The target is the very-long-chain (3R)-3-hydroxyacyl-CoA dehydratase of Rhodosorus marinus.

Target sequence: MKLAKAYLFLYNTAVAIGWSFVLGNLIWGICTNDLWSTVEWSLKTSQTVAVLEVLHALLGVVRTNVFSTFVQVSSRIYILWVVADPFHYVVGKFLAFETMVLAWSLTEIPRYAYFAIGQVQKPPKWMTWLRYSSFIPLYPVGAASEAACLYAVLPLIKETRPYSIYMPNTLNFALDSYFTSICSLLVYIPGLPFMYSHMISQRAKYVKPAEPSSVSATKKVD

Starting nanobody: EVQLVESGGGLVQAGGSLRLSCAASGFTDELLAMYWYRQAPGKEREWVAAIPDDGRIHYADSVKGRFTISRDNSKNTVYLQMNSLKPEDTAVYYCNVVLLPSGLGFKMYWGQGTQVTVSS

Co-folded model of the target and the binder:
């Protein structure tokens, strides 16, 4: 209880700080025309540590849907490690990469700050509004940017097949990154309107009736 | 128009060496990466080696330690030094370049290929 709250406070604070570094490094990298090398480490650490949130949900430390958390974290991990990292010499020069990282950092800084403050006190009304309203412009920008990055590098993925599993086995099983990339991109088409509608519902639920009580729930938008 | 001129292929004995080259011309766009691929008869085209503009050279596991990729940016030319050749290296070798023509996307261009035959 108190140990878990202290852990979550430190976790959310540290990650909020990490995403603040991502934002600062993004701005610096754009200004110096050296974006990938400037933002790489802060982006990789801040986004990859989010895998712990799946564990938090699985162990019941945070009351949220494990499956929905896993899907959310996995999609960003895929974009970062399968799309951006292997092809950073191309992706790092895309406007879509800049807008993706901007949308991610502007979304995550208030989100982690909101949940960190929620471990020690009731968050201010403006933080609750920001937490549940920022997706309105940022989710379309972020998701479109993710899809654009993935779509743009599909020819390179087709030819290089990073992280593919071509294990010889009696079932002749193969799982390649080109196939999974096409599947992922196709999911974005129905997934965008579905998730946006879900977040609008969550905003209506939590902005008005849940402001005083949402702090104690430590609830995430799915 | 973008042109890729591949050369250096031919017949060689097992254990021998060949050096392939690919000169790219006909563009003013930023050259992001150069690649070598190969396609053996009856098989899918497979990636062999890559040399991006950041210098992070990559090799397929099947050729690591035997093949060396390099590039001469002044001539927009990529080379593939193939040593310790085996009969299974027999294939048509294709050059591929990645260009950034607009900053909003990239385009890949392929050469016609050069035949490499390794006899036992």
């Amino acid at each position: 209880m108190k140990l878990a709250k202290a852990y979550l406070f430190l976790y959310n604070t540290a990650v909020a700080i990490g995403w603040s570094f991502v934002l600062g490094n993004l701005i610096w990298g754009i200004c110096t025309n050296d974006l990938w090398s400037t933002v790489e480490w802060s982006l990789k650490t801040s986004q990859t540590v989010a895998v712990l949130e799946v564990l938090h949900a699985l162990l019941g430390v945070v009351r949220t849907n494990v499956f929905s958390t896993f899907v959310q974290v996995s999609s960003r991990i895929y974009i970062l490690w399968v799309v951006a990292d292997p092809f950073h010499y191309v992706v790092g020069k895309f406007l879509a990469f800049e807008t993706m990282v901007l949308a991610w950092s502007l979304t995550e800084i208030p989100r982690y700050a909101y949940f960190a403050i929620g471990q020690v006190q009731k968050p201010p009304k403006w933080m609750t509004w920001l937490r549940y309203s920022s997706f309105i412009p940022l989710y379309p920008v972020g998701a479109a940017s993710e899809a654009a990055c993935l779509y743009a590098v599909l020819p390179l993925i087709k030819e290089t097949r990073p992280y593919s599993i071509y294990m010889p086995n009696t079932l002749n099983f193969a799982l390649d990154s080109y196939f999974t990339s096409i599947c992922s991109l196709l999911v974005y088409i129905p997934g965008l309107p579905f998730m946006y509608s879900h977040m609008i519902s969550q905003r209506a639920k939590y902005v008005k009736p849940a402001e005083p009580s949402s702090v104690s729930a430590t609830k995430k938008v799915d | 128009e973008v042109q890729l001129v591949e050369s250096g292929g031919g017949l060689v004995q097992a254990g021998g060496s060949l050096r392939l080259s690919c000169a790219a011309s006909g563009f003013t766009d930023e050259l992001l990466a150069m690649y070598w691929y190969r396609q053996a008869p009856g098989k899918e085209r497979e990636w062999v080696a890559a040399i991006p503009d950041d210098g992070r050279i990559h090799y397929a596991d099947s050729v690591k330690g035997r093949f060396t990729i390099s590039r001469d940016n002044s001539k927009n030319t990529v080379y593939l030094q193939m040593n310790s050749l085996k009969p299974e290296d027999t294939a048509v070798y294709y050059c591929n370049v990645v260009l950034l023509p607009s900053g909003l996307g990239f385009k890949m261009y392929w050469g016609q290929g050069t035949q490499v035959t390794v006899s036992s």

All structures and binding effects described here are computed, and however plausible, none has been measured.

## Mutant 1: Pro52Ser

Pro52Ser, in the binder's CDR2, is predicted to weaken binding relative to the starting design. Neither version can be placed reliably on the target, so contacts cannot explain the difference. Proline stays.

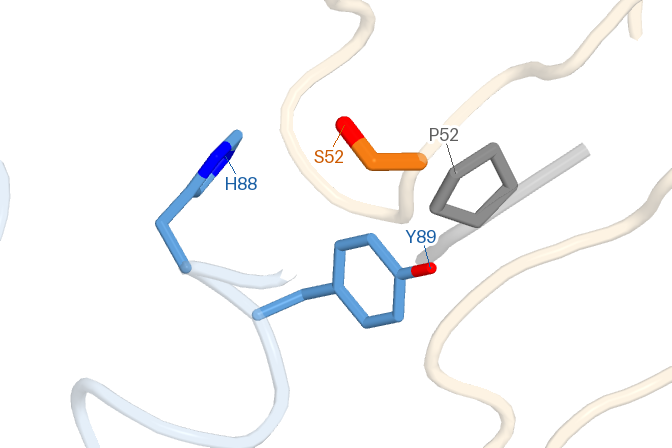
Pro52Ser near target His88 and Tyr89, with the old side chain in gray, the new one in orange and target residues in blue. Throughout, dashed lines are the polar contacts of just the one model drawn; the discussion ignores those that don't recur across predictions.

## Mutant 2: Glu30Tyr/Ala33Ile

The CDR1 pair Glu30Tyr/Ala33Ile comes out behind the starting design in the prediction. It removes a charge and adds bulk, but the binding position remains uncertain and neither mutation can be singled out.

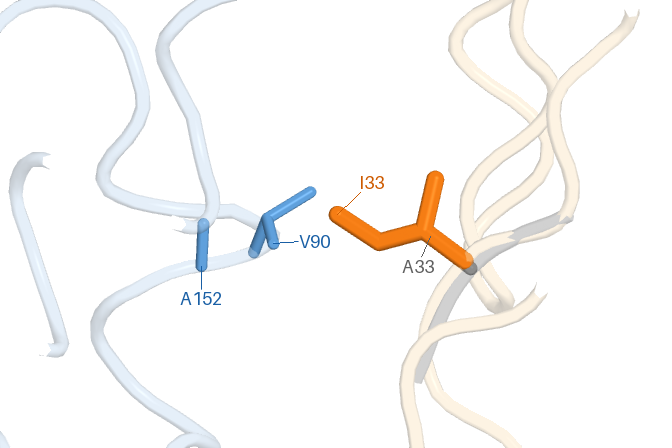
Ala33Ile near target Val90 and Ala152, with the old binder laid onto the new pose.

## Mutant 3: Val98Ile

With Val98Ile in CDR3, predicted binding is stronger. The nanobody now takes a defined position, with its Ile98 against Leu156 on a target helix. Isoleucine keeps valine's branching and adds a carbon, which probably improves the fit to this hydrophobic surface. This becomes the best design so far.

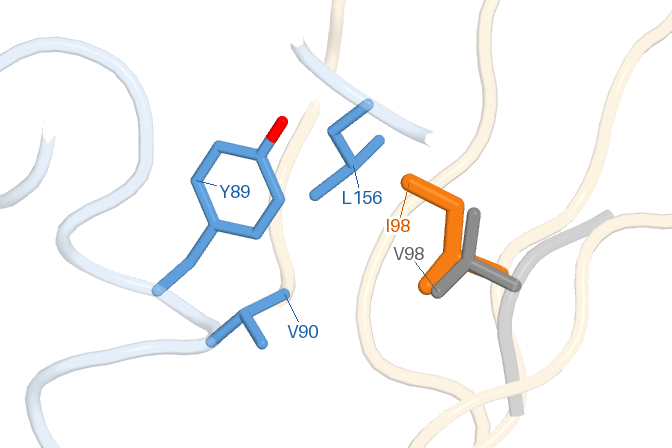
Val98Ile with target Tyr89, Val90 and Leu156.

## Mutant 4: Arg56Asn

Arg56Asn, in CDR2, is predicted to destabilize the complex. In the best design so far, Arg56 forms a salt bridge with target Glu40 and rests against target His88. With the short, neutral asparagine, the binder's placement becomes uncertain, so it is unclear whether either contact accounts for the loss. Arginine is retained.

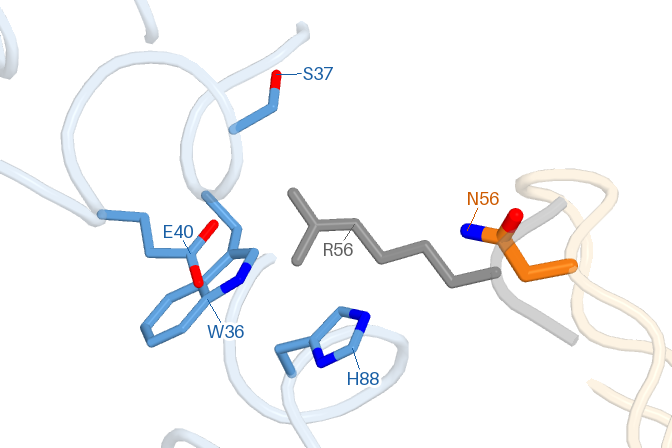
Arg56Asn with target Trp36, Ser37, Glu40 and His88.

## Mutant 5: Arg56Tyr

Arg56Tyr leaves predicted binding essentially unchanged. Tyrosine gives up the salt bridge to target Glu40 and only grazes target His88, while binder Gly103 gains a backbone hydrogen bond with target Leu95. The bridge therefore seems dispensable, or the new bond compensates, and lost charge alone is unlikely to explain the asparagine result. The mutation is not adopted.

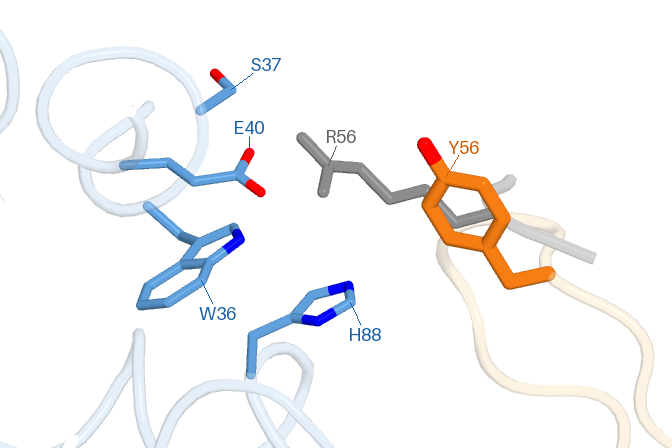
Arg56Tyr with target Trp36, Ser37, Glu40 and His88.

## Mutant 6: His58Phe/Ile98Phe

Predicted binding is much weaker with His58Phe/Ile98Phe. Beforehand, His58 in CDR2 brushes target His88 and Ile98 lies against target Leu156; afterward, no reliable arrangement emerges. A phenyl ring may be too bulky at position 98, although the change at 58 could also contribute. Both are dropped.

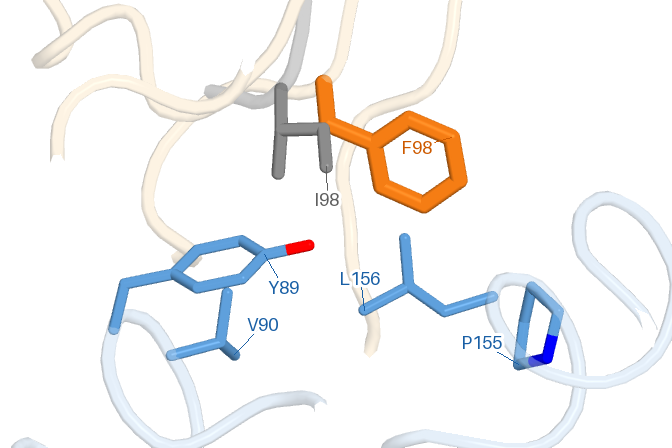
Ile98Phe with target Tyr89, Val90, Pro155 and Leu156.

## Mutant 7: Leu32Met/Ile98Leu

Leu32Met/Ile98Leu falls far behind the best design so far in the prediction. In that design, Leu32 in CDR1 sits against target Val90 and Lys93, and Ile98 meets target Leu156. The mutant has no dependable placement. Both substitutions stay hydrophobic and similar in size, which suggests that precise shape matters at one or both positions.

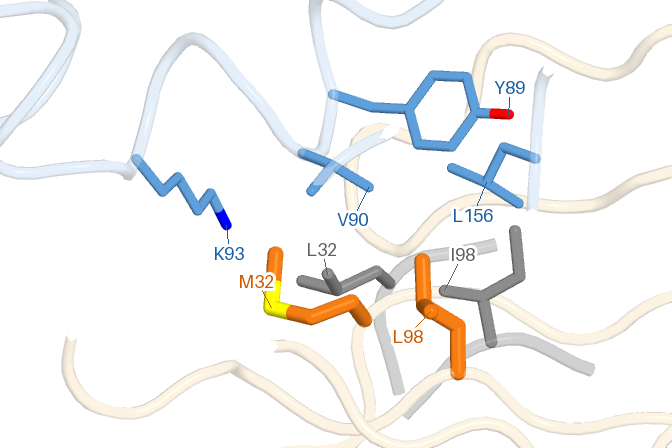
Leu32Met/Ile98Leu with target Tyr89, Val90, Lys93 and Leu156.

## Mutant 8: Leu32Ile/Asp53Arg

Leu32Ile/Asp53Arg reduces predicted binding and is set aside. Asp53 in CDR2 normally forms a salt bridge with target Lys93, which binder Leu32 also touches. Arginine could repel that lysine, and isoleucine's different branching could disturb the neighboring fit. The mutant's position is too uncertain to confirm either idea.

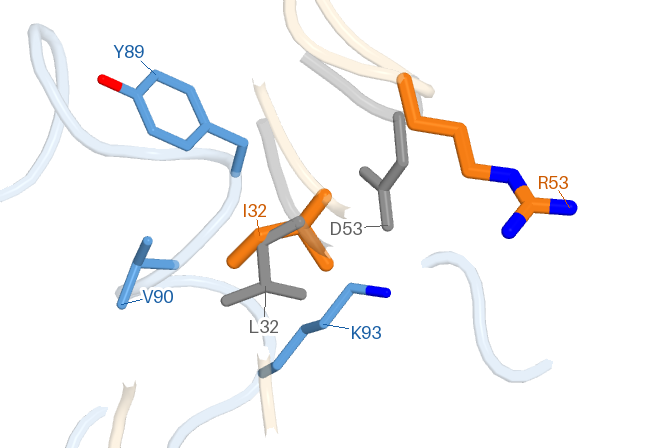
Leu32Ile/Asp53Arg with target Tyr89, Val90 and Lys93.

## Mutant 9: Gly103Arg

Gly103Arg, in CDR3, is predicted to strengthen binding greatly. Glycine only skims target Lys93 and Phe94. Arginine lies along target Leu95, makes a backbone-to-backbone hydrogen bond with it and forms a salt bridge with target Glu98. Binder Tyr35 also gains contact with target Leu156.

Arginine seems well matched here, offering a hydrocarbon stem to the leucine and a positive tip to the glutamate. The backbone bond also appears in mutant 5 without a net gain, so the side chain probably supplies much of the benefit. Gly103Arg joins Val98Ile in the best design so far.

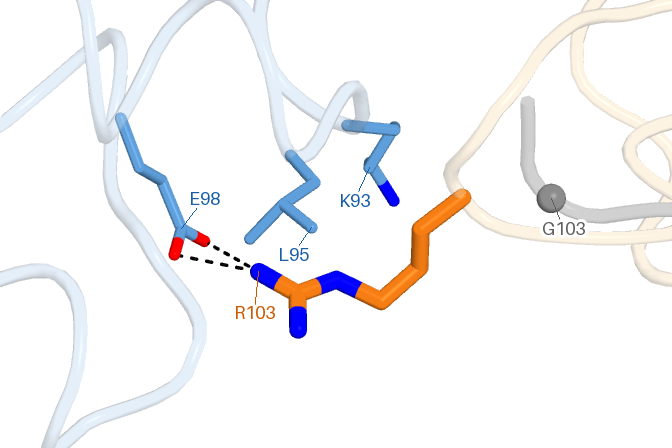
Gly103Arg with target Lys93, Leu95 and Glu98.

## Mutant 10: Asp54Tyr/Met108Arg

With Asp54Tyr/Met108Arg, predicted binding is improved. Asp54 in CDR2 hydrogen-bonds to target His88, whereas tyrosine bonds to that residue's backbone and nestles among target Trp36, His88 and Tyr89, a natural setting for an aromatic ring. In CDR3, Met108 touches target Pro155, Leu156 and Glu159, and arginine exchanges this packing for a salt bridge with Glu159.

Other contacts rearrange. Binder Tyr37 gains a hydrogen bond to target Glu159, binder Trp47 settles against the same residue, and binder Phe106 trades target Pro155 for Ala152. The salt bridges from binder Arg45 to target Glu159 and from binder Arg56 to target Glu40 disappear. The effects of the two mutations cannot be separated, and both are carried forward.

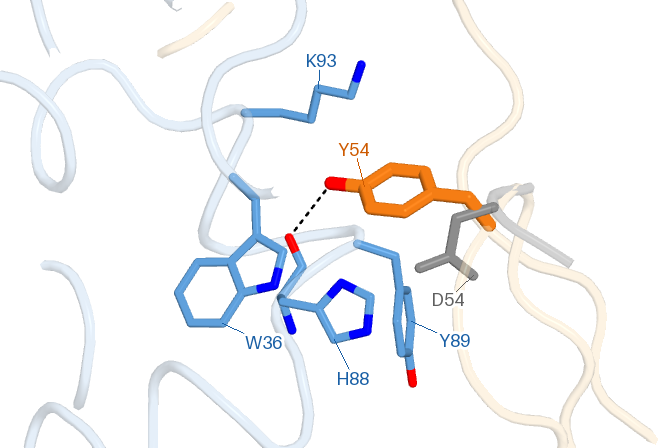
Asp54Tyr with target Trp36, His88, Tyr89 and Lys93.

## Mutant 11: Arg103Tyr/Leu104Ile

The CDR3 pair Arg103Tyr/Leu104Ile is predicted to weaken binding. Tyrosine preserves the packing and backbone bond with target Leu95 but cannot form the salt bridge with target Glu98. Binder position 104 also loses its faint contact with Leu95. The missing charge is the likelier cause, though it is not tested alone. Neither mutation is kept.

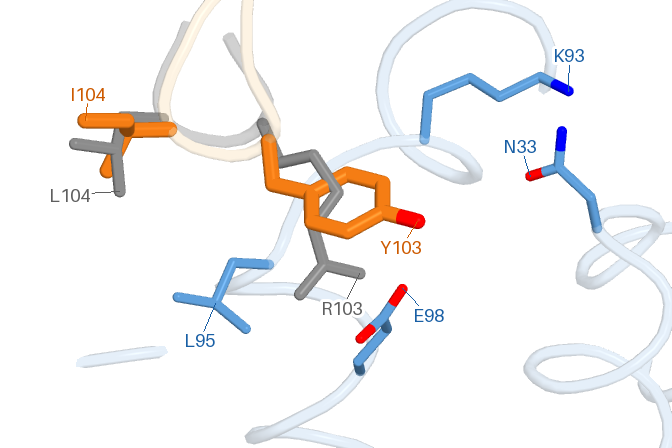
Arg103Tyr/Leu104Ile with target Asn33, Lys93, Leu95 and Glu98.

## Mutant 12: Phe106Leu

Phe106Leu, in CDR3, comes out about level with the best design so far in the prediction. Phenylalanine spans target Val90, Phe94, Ala152, Val153 and Leu156, while leucine reaches only Val90 and Phe94. Binder Leu100 gains contact with target Phe94, which may offset the smaller footprint. The ring appears not to be essential, but phenylalanine stays.

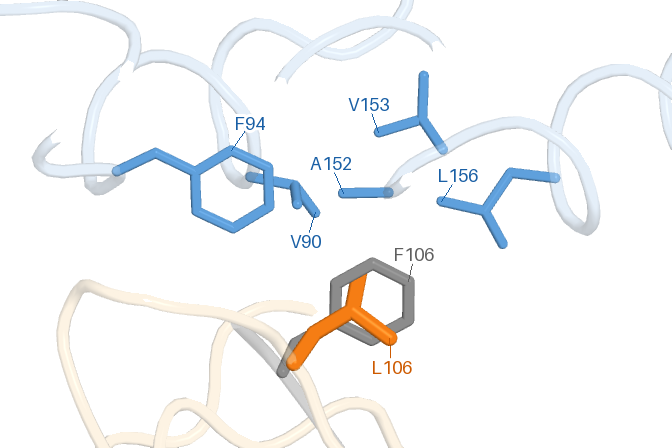
Phe106Leu with target Val90, Phe94, Ala152, Val153 and Leu156.

## Mutant 13: Asp29Glu/Arg103Gly

Predicted binding is weaker with Asp29Glu/Arg103Gly, and the pair is discarded. Position 29 in CDR1 has no persistent target contact in either form. Returning position 103 to glycine removes its interactions with target Leu95 and Glu98. Binder Tyr35 and Trp47 also lose contact with target Leu156 and Glu159, respectively, while binder Arg56 gains a salt bridge with target Asp85. The loss of Arg103 is the probable cause, consistent with mutant 9.

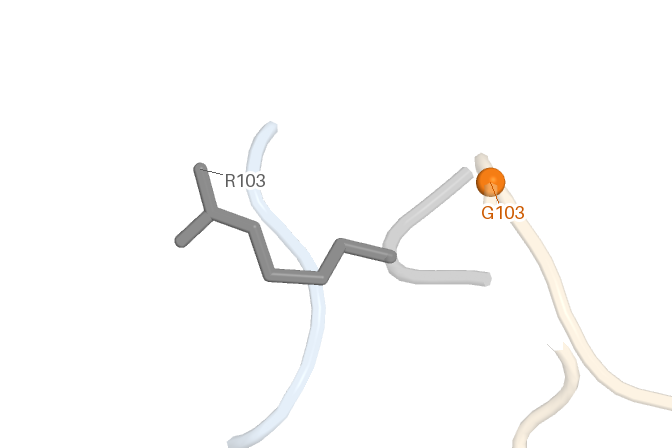
Arg103Gly, with the old binder laid onto the new pose and no target residue close enough to be drawn.

## Mutant 14: Glu30Trp

Glu30Trp, in CDR1, is predicted to destabilize the complex. Both side chains lie against target Lys93, but only glutamate forms a salt bridge with it. Charge pairing appears to be worth more here than a large aromatic surface, and glutamate remains.

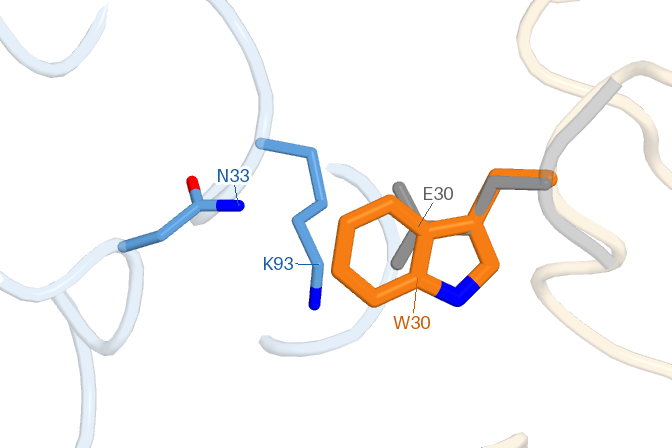
Glu30Trp with target Asn33 and Lys93.

## Mutant 15: Pro52Gly

Predicted binding is reduced by Pro52Gly. The proline ring rests on target Tyr89, which glycine hardly reaches. Lost packing and a more flexible CDR2 could both contribute. Either might also apply to serine in mutant 1, though no reliable structure is available there. Proline is kept.

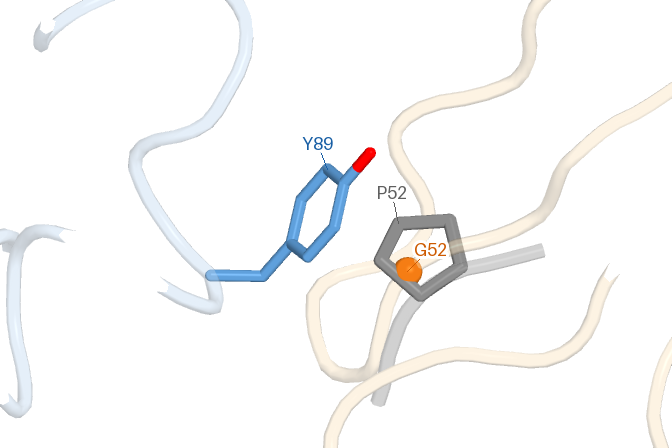
Pro52Gly with target Tyr89.

## Mutant 16: Leu32Glu/Pro52Val

Leu32Glu/Pro52Val is predicted to weaken binding sharply. Valine still touches target Tyr89, while Glu32 replaces leucine's packing against target Val90 and Lys93 with a salt bridge to Lys93. The binder shifts: its Glu30 loses the bridge to that lysine, its Tyr35 leaves target Leu156, and its Tyr54 leaves target Trp36. The new charge pair may simply displace an existing one at the cost of hydrophobic contact, although losing proline could also drive the shift. The pair is rejected.

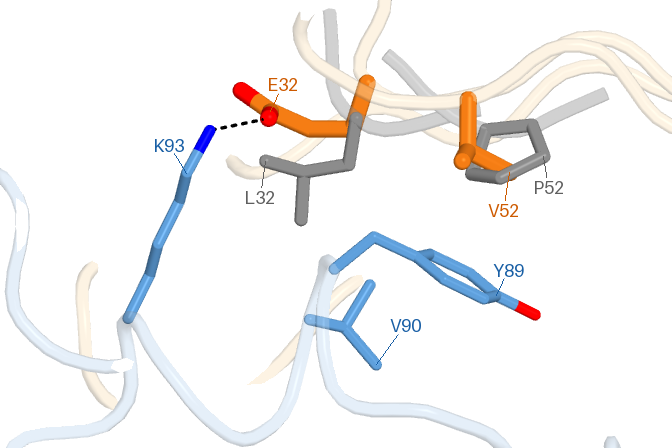
Leu32Glu/Pro52Val with target Tyr89, Val90 and Lys93.

## The resulting design

The best design overall is mutant 10, which carries Asp54Tyr/Val98Ile/Gly103Arg/Met108Arg. Its predicted binding is far stronger than that of the starting nanobody, and its interface is modelled with moderate confidence.

Final sequence: EVQLVESGGGLVQAGGSLRLSCAASGFTDELLAMYWYRQAPGKEREWVAAIPDYGRIHYADSVKGRFTISRDNSKNTVYLQMNSLKPEDTAVYYCNVILLPSRLGFKRYWGQGTQVTVSS

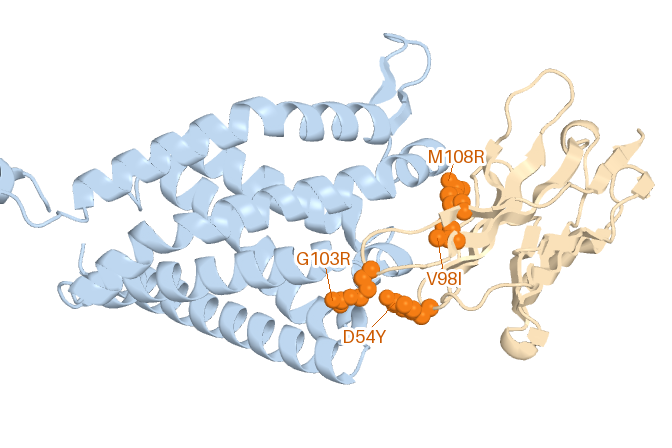
The whole final complex, with the target in pale blue, the binder in pale orange and the side chains that differ from the start as orange spheres.

## What this target wants

The predictions favor a closely fitted hydrophobic center over target Tyr89, Val90 and Leu156. On the binder, Ile98 spans Val90 and Leu156, Leu32 covers Val90 and Lys93, and Ala33 and Pro52 meet Tyr89. Binder Tyr35 hydrogen-bonds to Tyr89 and touches Leu156. Position 106 accepts either phenylalanine or leucine.

Around that center, the predictions favor complementary charges. The clearest case is binder Arg103, which engages target Leu95 and Glu98, followed by binder Glu30 opposite target Lys93. Binder Arg108 at target Glu159 and an aromatic Tyr54 among target Trp36, His88 and Tyr89 are supported only as a pair. The binder's framework residues Tyr37 and Trp47 also contact Glu159. A charge at binder position 56 seems optional, since tyrosine matches arginine, although asparagine does not.

The predictions argue against removing the charge at binder position 30 or 103, or replacing Pro52 with glycine or serine. Every mutant that replaces Leu32 or Ile98 also falls behind, even with conservative substitutions, though each carries a second mutation. A new salt bridge is no guarantee of stronger predicted binding when it comes at the expense of existing contacts.